Substitutions in a nanobody against a tRNA-binding domain

Our target is the tRNA-binding domain of methionine--tRNA ligase from Methanospirillum hungatei JF-1.

Target sequence: EFAKVEMKTGKILSAEQVPKSTKLLKLQVSIGDEVRQIVSGIAQFHNPEELVGKDVVVCTNLKPAKIFGIESNGMILAAGDNASLLRPETPVPSGTKIR

Starting nanobody: DVQLVESGGGSVQAGGSLRLSCAASGRTFSLDIRAWFRQAPGKEREFVVAIDLSNGRASYADSVKGRFTISVDNAKDTVYLQMNSLKPEDTAVYYCAAVSLKYGYRTKFQYWGLGTQVTVSS

Predicted structure:
Amino acid sequence: EFAKVEMKTGKILSAEQVPKSTKLLKLQVSIGDEVRQIVSGIAQFHNPEELVGKDVVVCTNLKPAKIFGIESNGMILAAGDNASLLRPETPVPSGTKIR
Amino acid sequence: DVQLVESGGGSVQAGGSLRLSCAASGRTFSLDIRAWFRQAPGKEREFVVAIDLSNGRASYADSVKGRFTISVDNAKDTVYLQMNSLKPEDTAVYYCAAVSLKYGYRTKFQYWGLGTQVTVSS
Repeated sequence: EFAKVEMKTGKILSAEQVPKSTKLLKLQVSIGDEVRQIVSGIAQFHNPEELVGKDVVVCTNLKPAKIFGIESNGMILAAGDNASLLRPETPVPSGTKIR
Repeated sequence: DVQLVESGGGSVQAGGSLRLSCAASGRTFSLDIRAWFRQAPGKEREFVVAIDLSNGRASYADSVKGRFTISVDNAKDTVYLQMNSLKPEDTAVYYCAAVSLKYGYRTKFQYWGLGTQVTVSS
């Protein structure tokens, strides 16, 4: 039996390229009062400087993973071959549950 | 224990400028992310800017980009927020906040100042 997927909005507080990787960004994401480190394979389509401050959708109930030796505590949702980010259409507080 | 103390708030006419300071004290460890939030009366607290001290990158909410600039004086353990071209909608209590990643990679903003009032009249 699989656990229910939980998604919340998050606000990207910082983003940087993972050293020695062309594909990975290391993000610090606010989800309400929580701050999570998330590693995401969106670097080829998203400039770190343009990501910070954006509201995104985060899958929040995944077990921690190590990606390229870096701990990741969630997943930023994106669609398509160009990693188009899923985002709230209008601003909502970070940590808002997705229904 | 860690304290964050804001200063520099006040009243200004629209189009004016203010510079906020947030001094940190009482710590023996790094504050890896420093940030400013603001809260207008009756509204939720909102993100303004954060700077990741590990790489020096700052990013701004869209509503303040181009008008606000964060900077850091590491010797004084102080961050600054230069606010130019102020608008009445910038009126709020401004809070500085900080995160130490020593508590792991799933944590919270652990440290908050008490806030400083910024009032922009038209």

Every structure and outcome here is a model's prediction, and none comes from an experiment.

We begin with F109Y in the binder's CDR3. The phenylalanine rests on target V35 and shares a backbone hydrogen bond with target D33. With this substitution, the nanobody is predicted to bind more strongly. Tyrosine keeps both contacts, leans on target D33 and hydrogen-bonds to target S30. The hydroxyl may help, but contacts shift in CDR2 as well, so the cause is uncertain. This becomes the parent sequence, the one we build on.

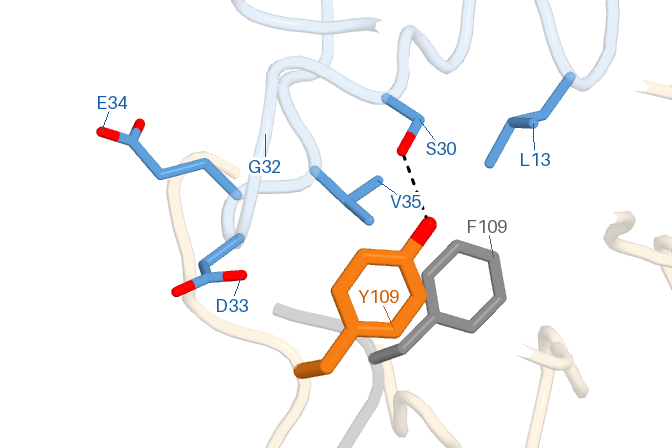
F109Y, with the old side chain gray, the new one orange, and target residues including S30, D33 and V35 blue. The close-ups each come from a single predicted structure, whose polar contacts are dashed; some don't hold up in repeat predictions, and the text doesn't count them.

Next door, K108A replaces a lysine that grazes target D33 and E34. The sequence containing it is predicted to bind more loosely, so lysine stays. The nanobody docks differently, with the alanine just reaching target I67. Perhaps a positive charge helps position the loop by those acidic residues.

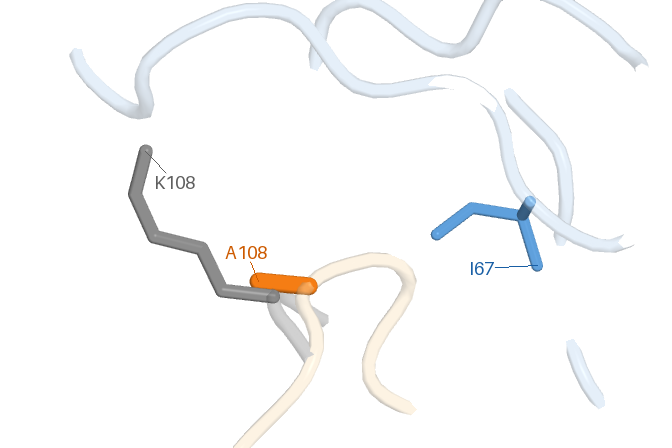
K108A near target I67, with the old binder laid onto the new pose.

K102R/Y103D changes two CDR3 residues that have no lasting contact with the target. Swapping in the pair is expected to make a stronger binder, and we carry both forward. Binder R102 still finds no steady partner, D103 brushes target Q37, and binder L101 now meets target V35. These small shifts do not tell us which substitution matters.

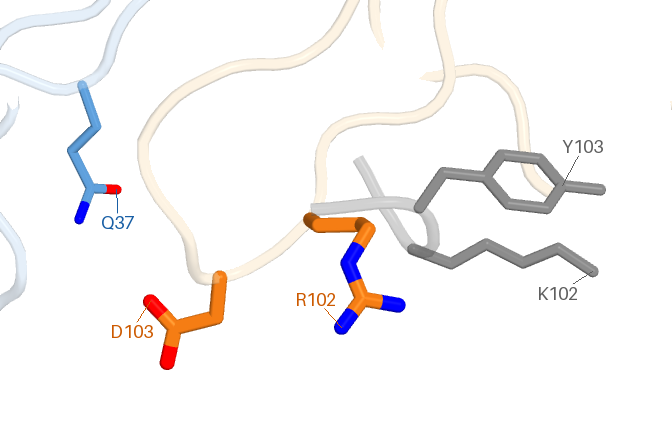
K102R/Y103D near target Q37, with the old binder laid onto the new pose.

Now take I33V/G104S. The CDR1 isoleucine lies against target L13, and the CDR3 glycine skims target Q37. Edited this way, the binder is predicted to bind far less strongly, and we keep neither change. Valine still reaches target L13 and serine still skims target Q37, so the contacts do not explain the drop.

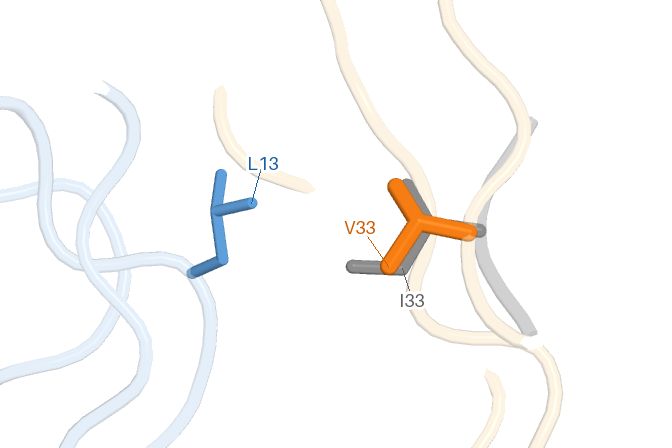
I33V beside target L13.

In CDR2, S59T alters a serine that touches target K11 and hydrogen-bonds to the backbone of target I12. The resulting sequence binds much more loosely in the model, so serine stays. Threonine touches target K11 and L13 but lacks the hydrogen bond. Its extra methyl group may keep the hydroxyl from getting close enough.

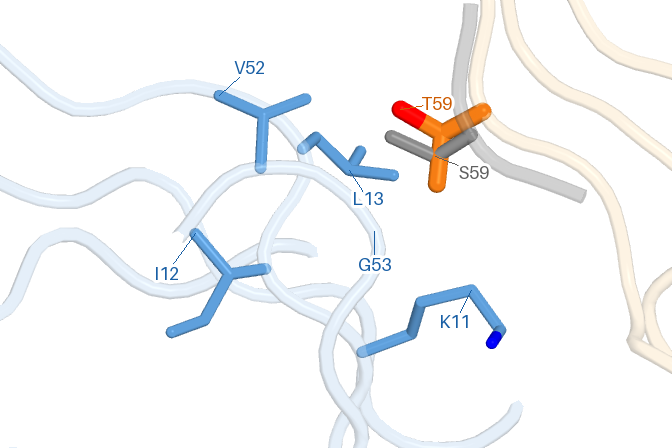
S59T with target K11, I12 and L13.

Back in CDR3, Y105D replaces a tyrosine in light contact with target V35, R36, Q37, E71 and N73. Swapping in aspartate leaves a far weaker predicted binder, which we discard. No reliable pose emerges, so we can only guess that losing the ring, or bringing a negative charge near target E71, is costly.

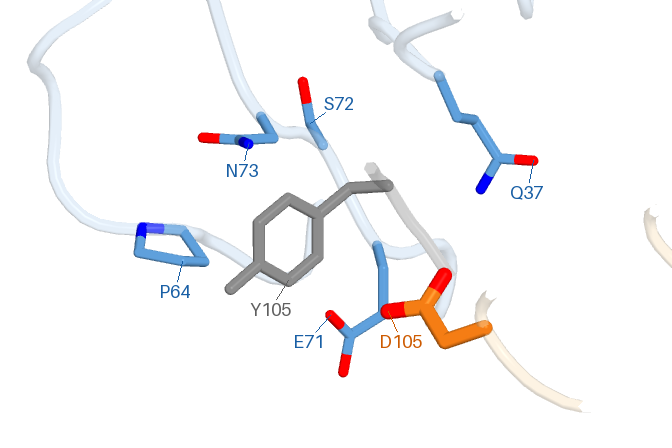
Y105D laid onto the parent's pose, near target Q37, E71 and N73.

The next step is T107G, at a CDR3 threonine whose backbone hydrogen-bonds to that of target V35. With glycine here, the nanobody is expected to bind more strongly, and this becomes the parent sequence. The backbone bond survives, binder D103 and G104 gain hydrogen bonds to target Q37, and binder F37 meets target D33, though some packing is lost elsewhere. Removing the side chain plausibly lets the loop settle against the target strand.

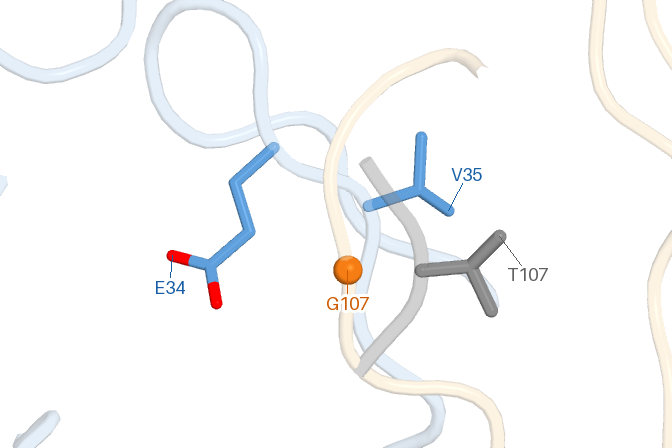
T107G beside target E34 and V35.

S59K returns to the CDR2 serine, which now touches target K11 and bonds to the backbones of target I12 and G53. The sequence containing lysine is computed to bind far more loosely, and we drop it. Its pose is uncertain. A long, positive side chain probably suits neither this snug site nor the neighboring target K11.

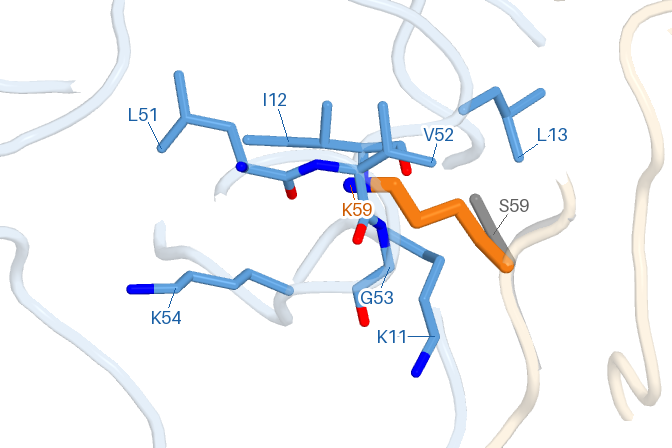
S59K laid onto the parent's pose, near target K11, I12 and G53.

G107L puts a side chain on the glycine whose backbone pairs with target V35. Swapping in leucine is predicted to leave a much weaker binder, so glycine remains. The pairing holds, but binder D103 and G104 lose their bonds to target Q37, and binder F37 leaves target D33. Those are the contacts that came with glycine, which suggests that bulk here displaces the loop.

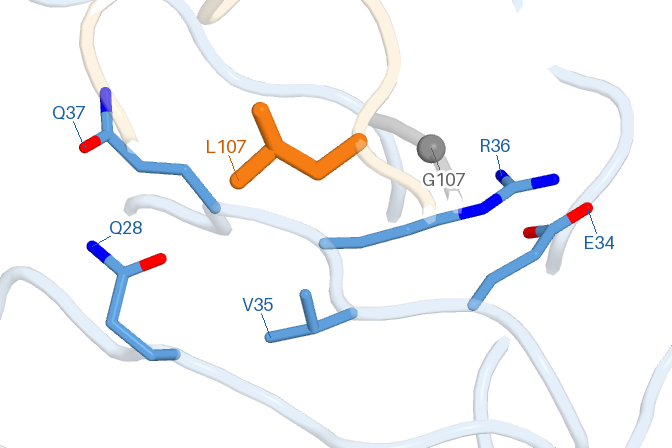
G107L with target Q28, V35 and Q37.

R102K restores the original lysine in place of a CDR3 arginine that only brushes target Q37. So edited, the nanobody is predicted to bind about as strongly, and the parent sequence keeps arginine. Lysine makes the same faint contact. This hints that Y103D mattered more in the earlier pair, although the loop has changed since.

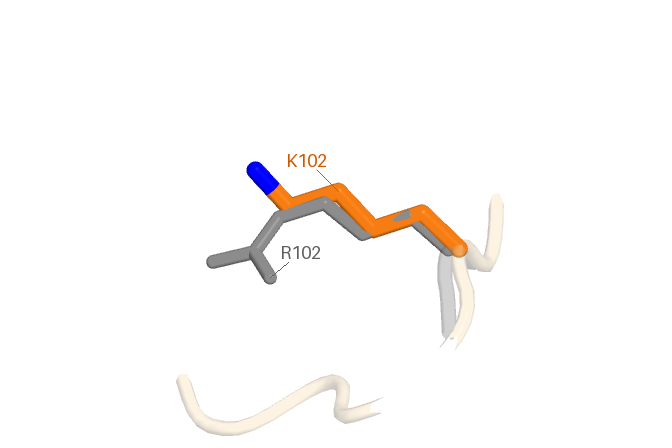
R102K, with no target residue close enough to be drawn.

In CDR2, R57N replaces an arginine that lies against target E49 and V52 and hydrogen-bonds to the backbone of that glutamate. The sequence containing it binds far more loosely in the prediction, and we set it aside. Asparagine touches target S14 and V52 but not target E49, so length, positive charge or both seem to count.

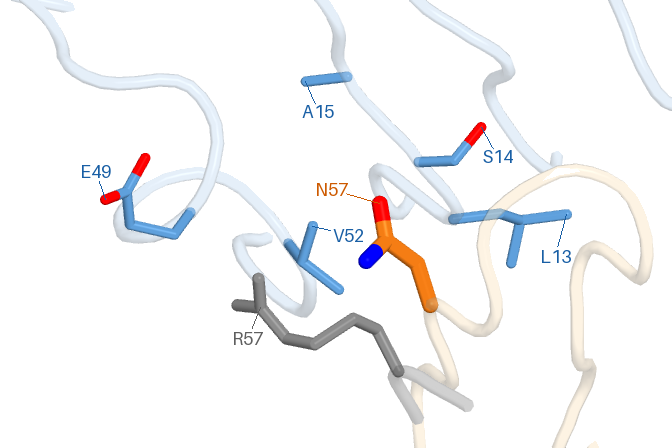
R57N with target S14, E49 and V52.

G107I/K108H changes the glycine paired with target V35 and the lysine now salt-bridged to target D33. Swapping in both is expected to give a far weaker binder, and neither is kept. There is no trustworthy pose to inspect. Crowding and a lost charge are both plausible causes, and we cannot separate them.

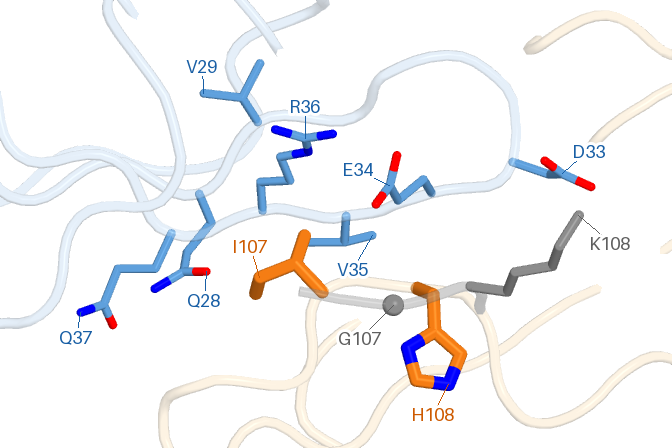
G107I/K108H laid onto the parent's pose, near target D33, E34 and V35.

Now consider R57K/Y109F. The arginine contacts target E49 and V52, and the tyrosine contacts target S30, D33 and V35. With both substitutions, the binder is predicted to bind about as strongly, and the parent sequence stands. Lysine only grazes the arginine's partners, while phenylalanine loses the bond to target S30 but keeps the backbone bond and its packing on target V35. A long, positive residue may suffice at binder position 57, and the hydroxyl looks dispensable here, unless the two effects cancel.

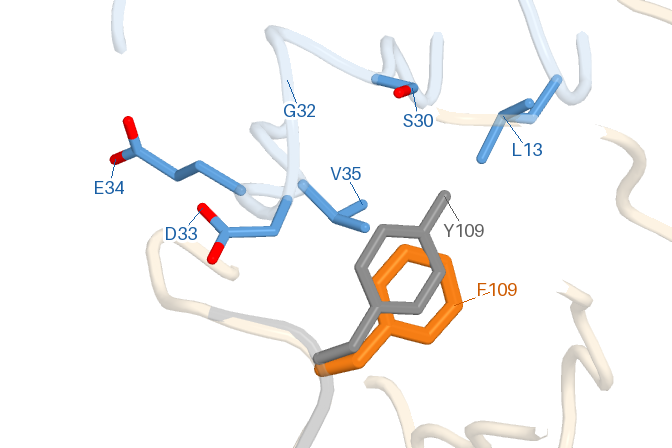
Y109F with target S30, D33 and V35.

D52V replaces a CDR2 aspartate that scarcely reaches target L13 and S14. The sequence containing it is predicted to bind more tightly, and we adopt it. The new valine and binder I33 both settle on target L13, although binder R106 loses a salt bridge to target E34. A nonpolar group is probably a better neighbor for that leucine than a carboxylate, which prefers water.

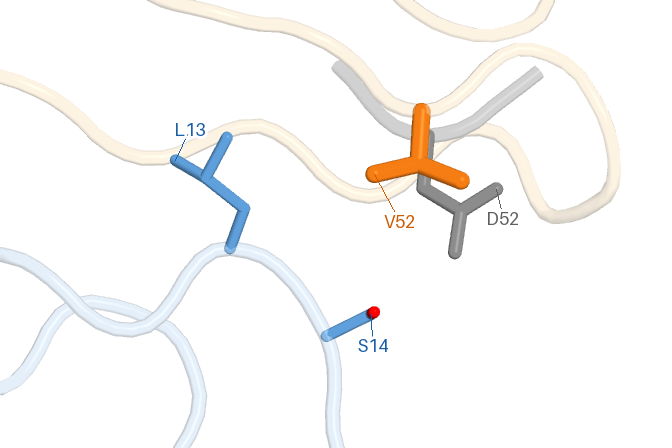
D52V beside target L13 and S14.

In CDR3, R106W replaces an arginine that presses against target N73 and R36, despite the latter's like charge. Swapping in tryptophan leaves a much weaker binder in the model, so arginine stays. The ring only skims target V35, R36 and N73, and hydrogen bonds to target Q37 and G53 disappear elsewhere. Its rigid bulk may cost more than relieving the repulsion gains.

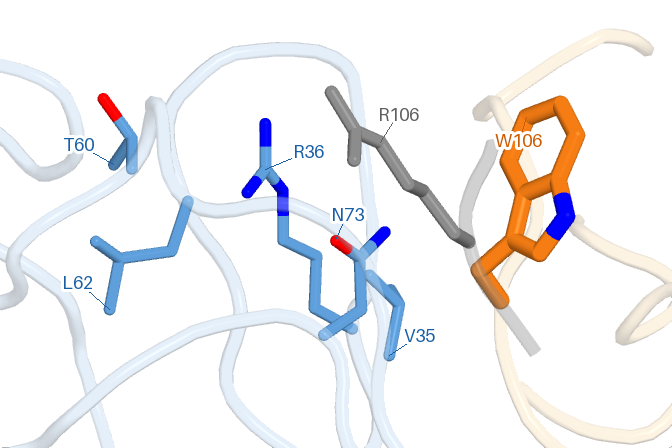
R106W with target V35, R36 and N73.

With Y105L/K108Y we change a tyrosine that rests on target V35 and pairs with the backbone of target Q37, plus the lysine bridged to target D33. Edited this way, the nanobody is predicted to bind far less strongly, and we keep neither. Leucine merely brushes target N73, and the new tyrosine lies on target E34 with no salt bridge. Either change could be unsettling the loop.

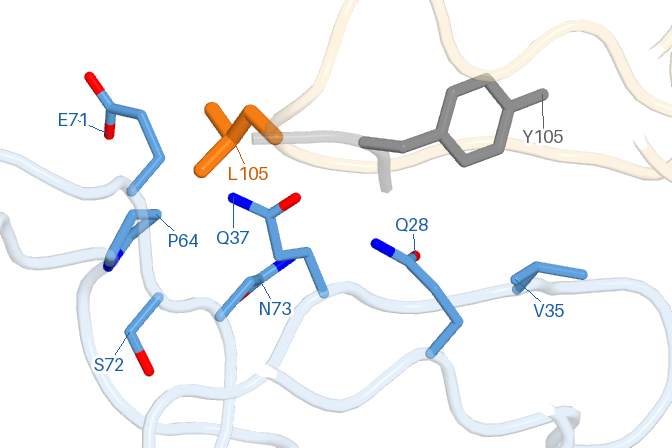
Y105L with target V35, Q37 and N73.

R102K comes up again on the current parent sequence, where the arginine still grazes target Q37. The sequence containing lysine binds with essentially unchanged predicted tightness, and arginine is retained. The contact is just as slight, as we might expect at the edge of an interface.

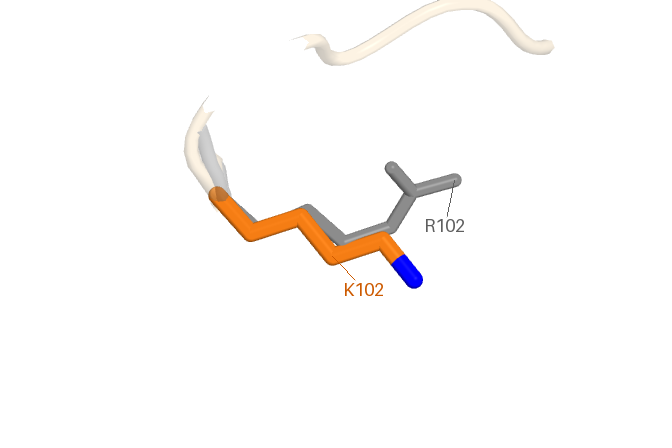
R102K, with no target residue near enough to show.

The best design overall carries D52V/K102R/Y103D/T107G/F109Y. It is predicted to bind far more strongly than the starting nanobody, with a confidently modelled interface.

Final sequence: DVQLVESGGGSVQAGGSLRLSCAASGRTFSLDIRAWFRQAPGKEREFVVAIVLSNGRASYADSVKGRFTISVDNAKDTVYLQMNSLKPEDTAVYYCAAVSLRDGYRGKYQYWGLGTQVTVSS

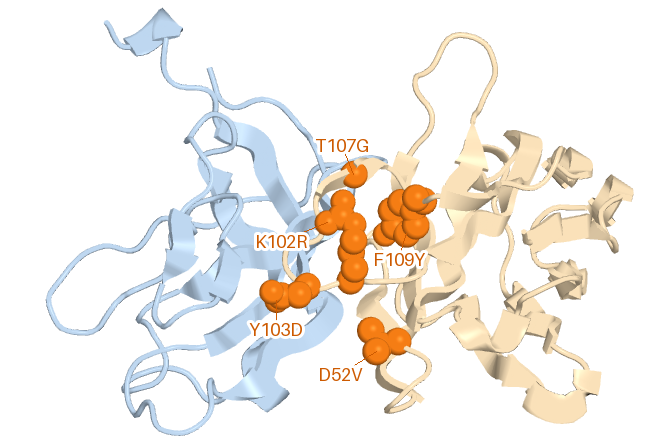
The final complex, with the target pale blue, the binder pale orange, and side chains that differ from the start as orange spheres.

So what does this target want? The predictions favor a CDR3 that runs along target D33 to Q37, held by backbone hydrogen bonds from binder positions 105, 107 and 109. On the binder, they favor glycine at 107, tyrosine at 105 and an aromatic ring at 109, with both rings resting on target V35. Binder R106 lies against target R36 and N73, binder K108 pairs with target D33, and binder D103 bonds to target Q37. Binder position 102 accepts arginine or lysine.

A second patch centers on target L13, where the predictions favor nonpolar neighbors: binder I33, F47, A50 and V52. Beside it, they prefer a small serine at binder position 59 to reach the target backbone, and a long, positive side chain at 57 facing target E49.

What they disfavor in the binder is added bulk at 59 or 107, a short neutral residue at 57, tryptophan at 106, and giving up the tyrosine at 105 or the lysine at 108. Those last two once looked only lightly engaged, so a faint contact is no assurance that a residue can be replaced.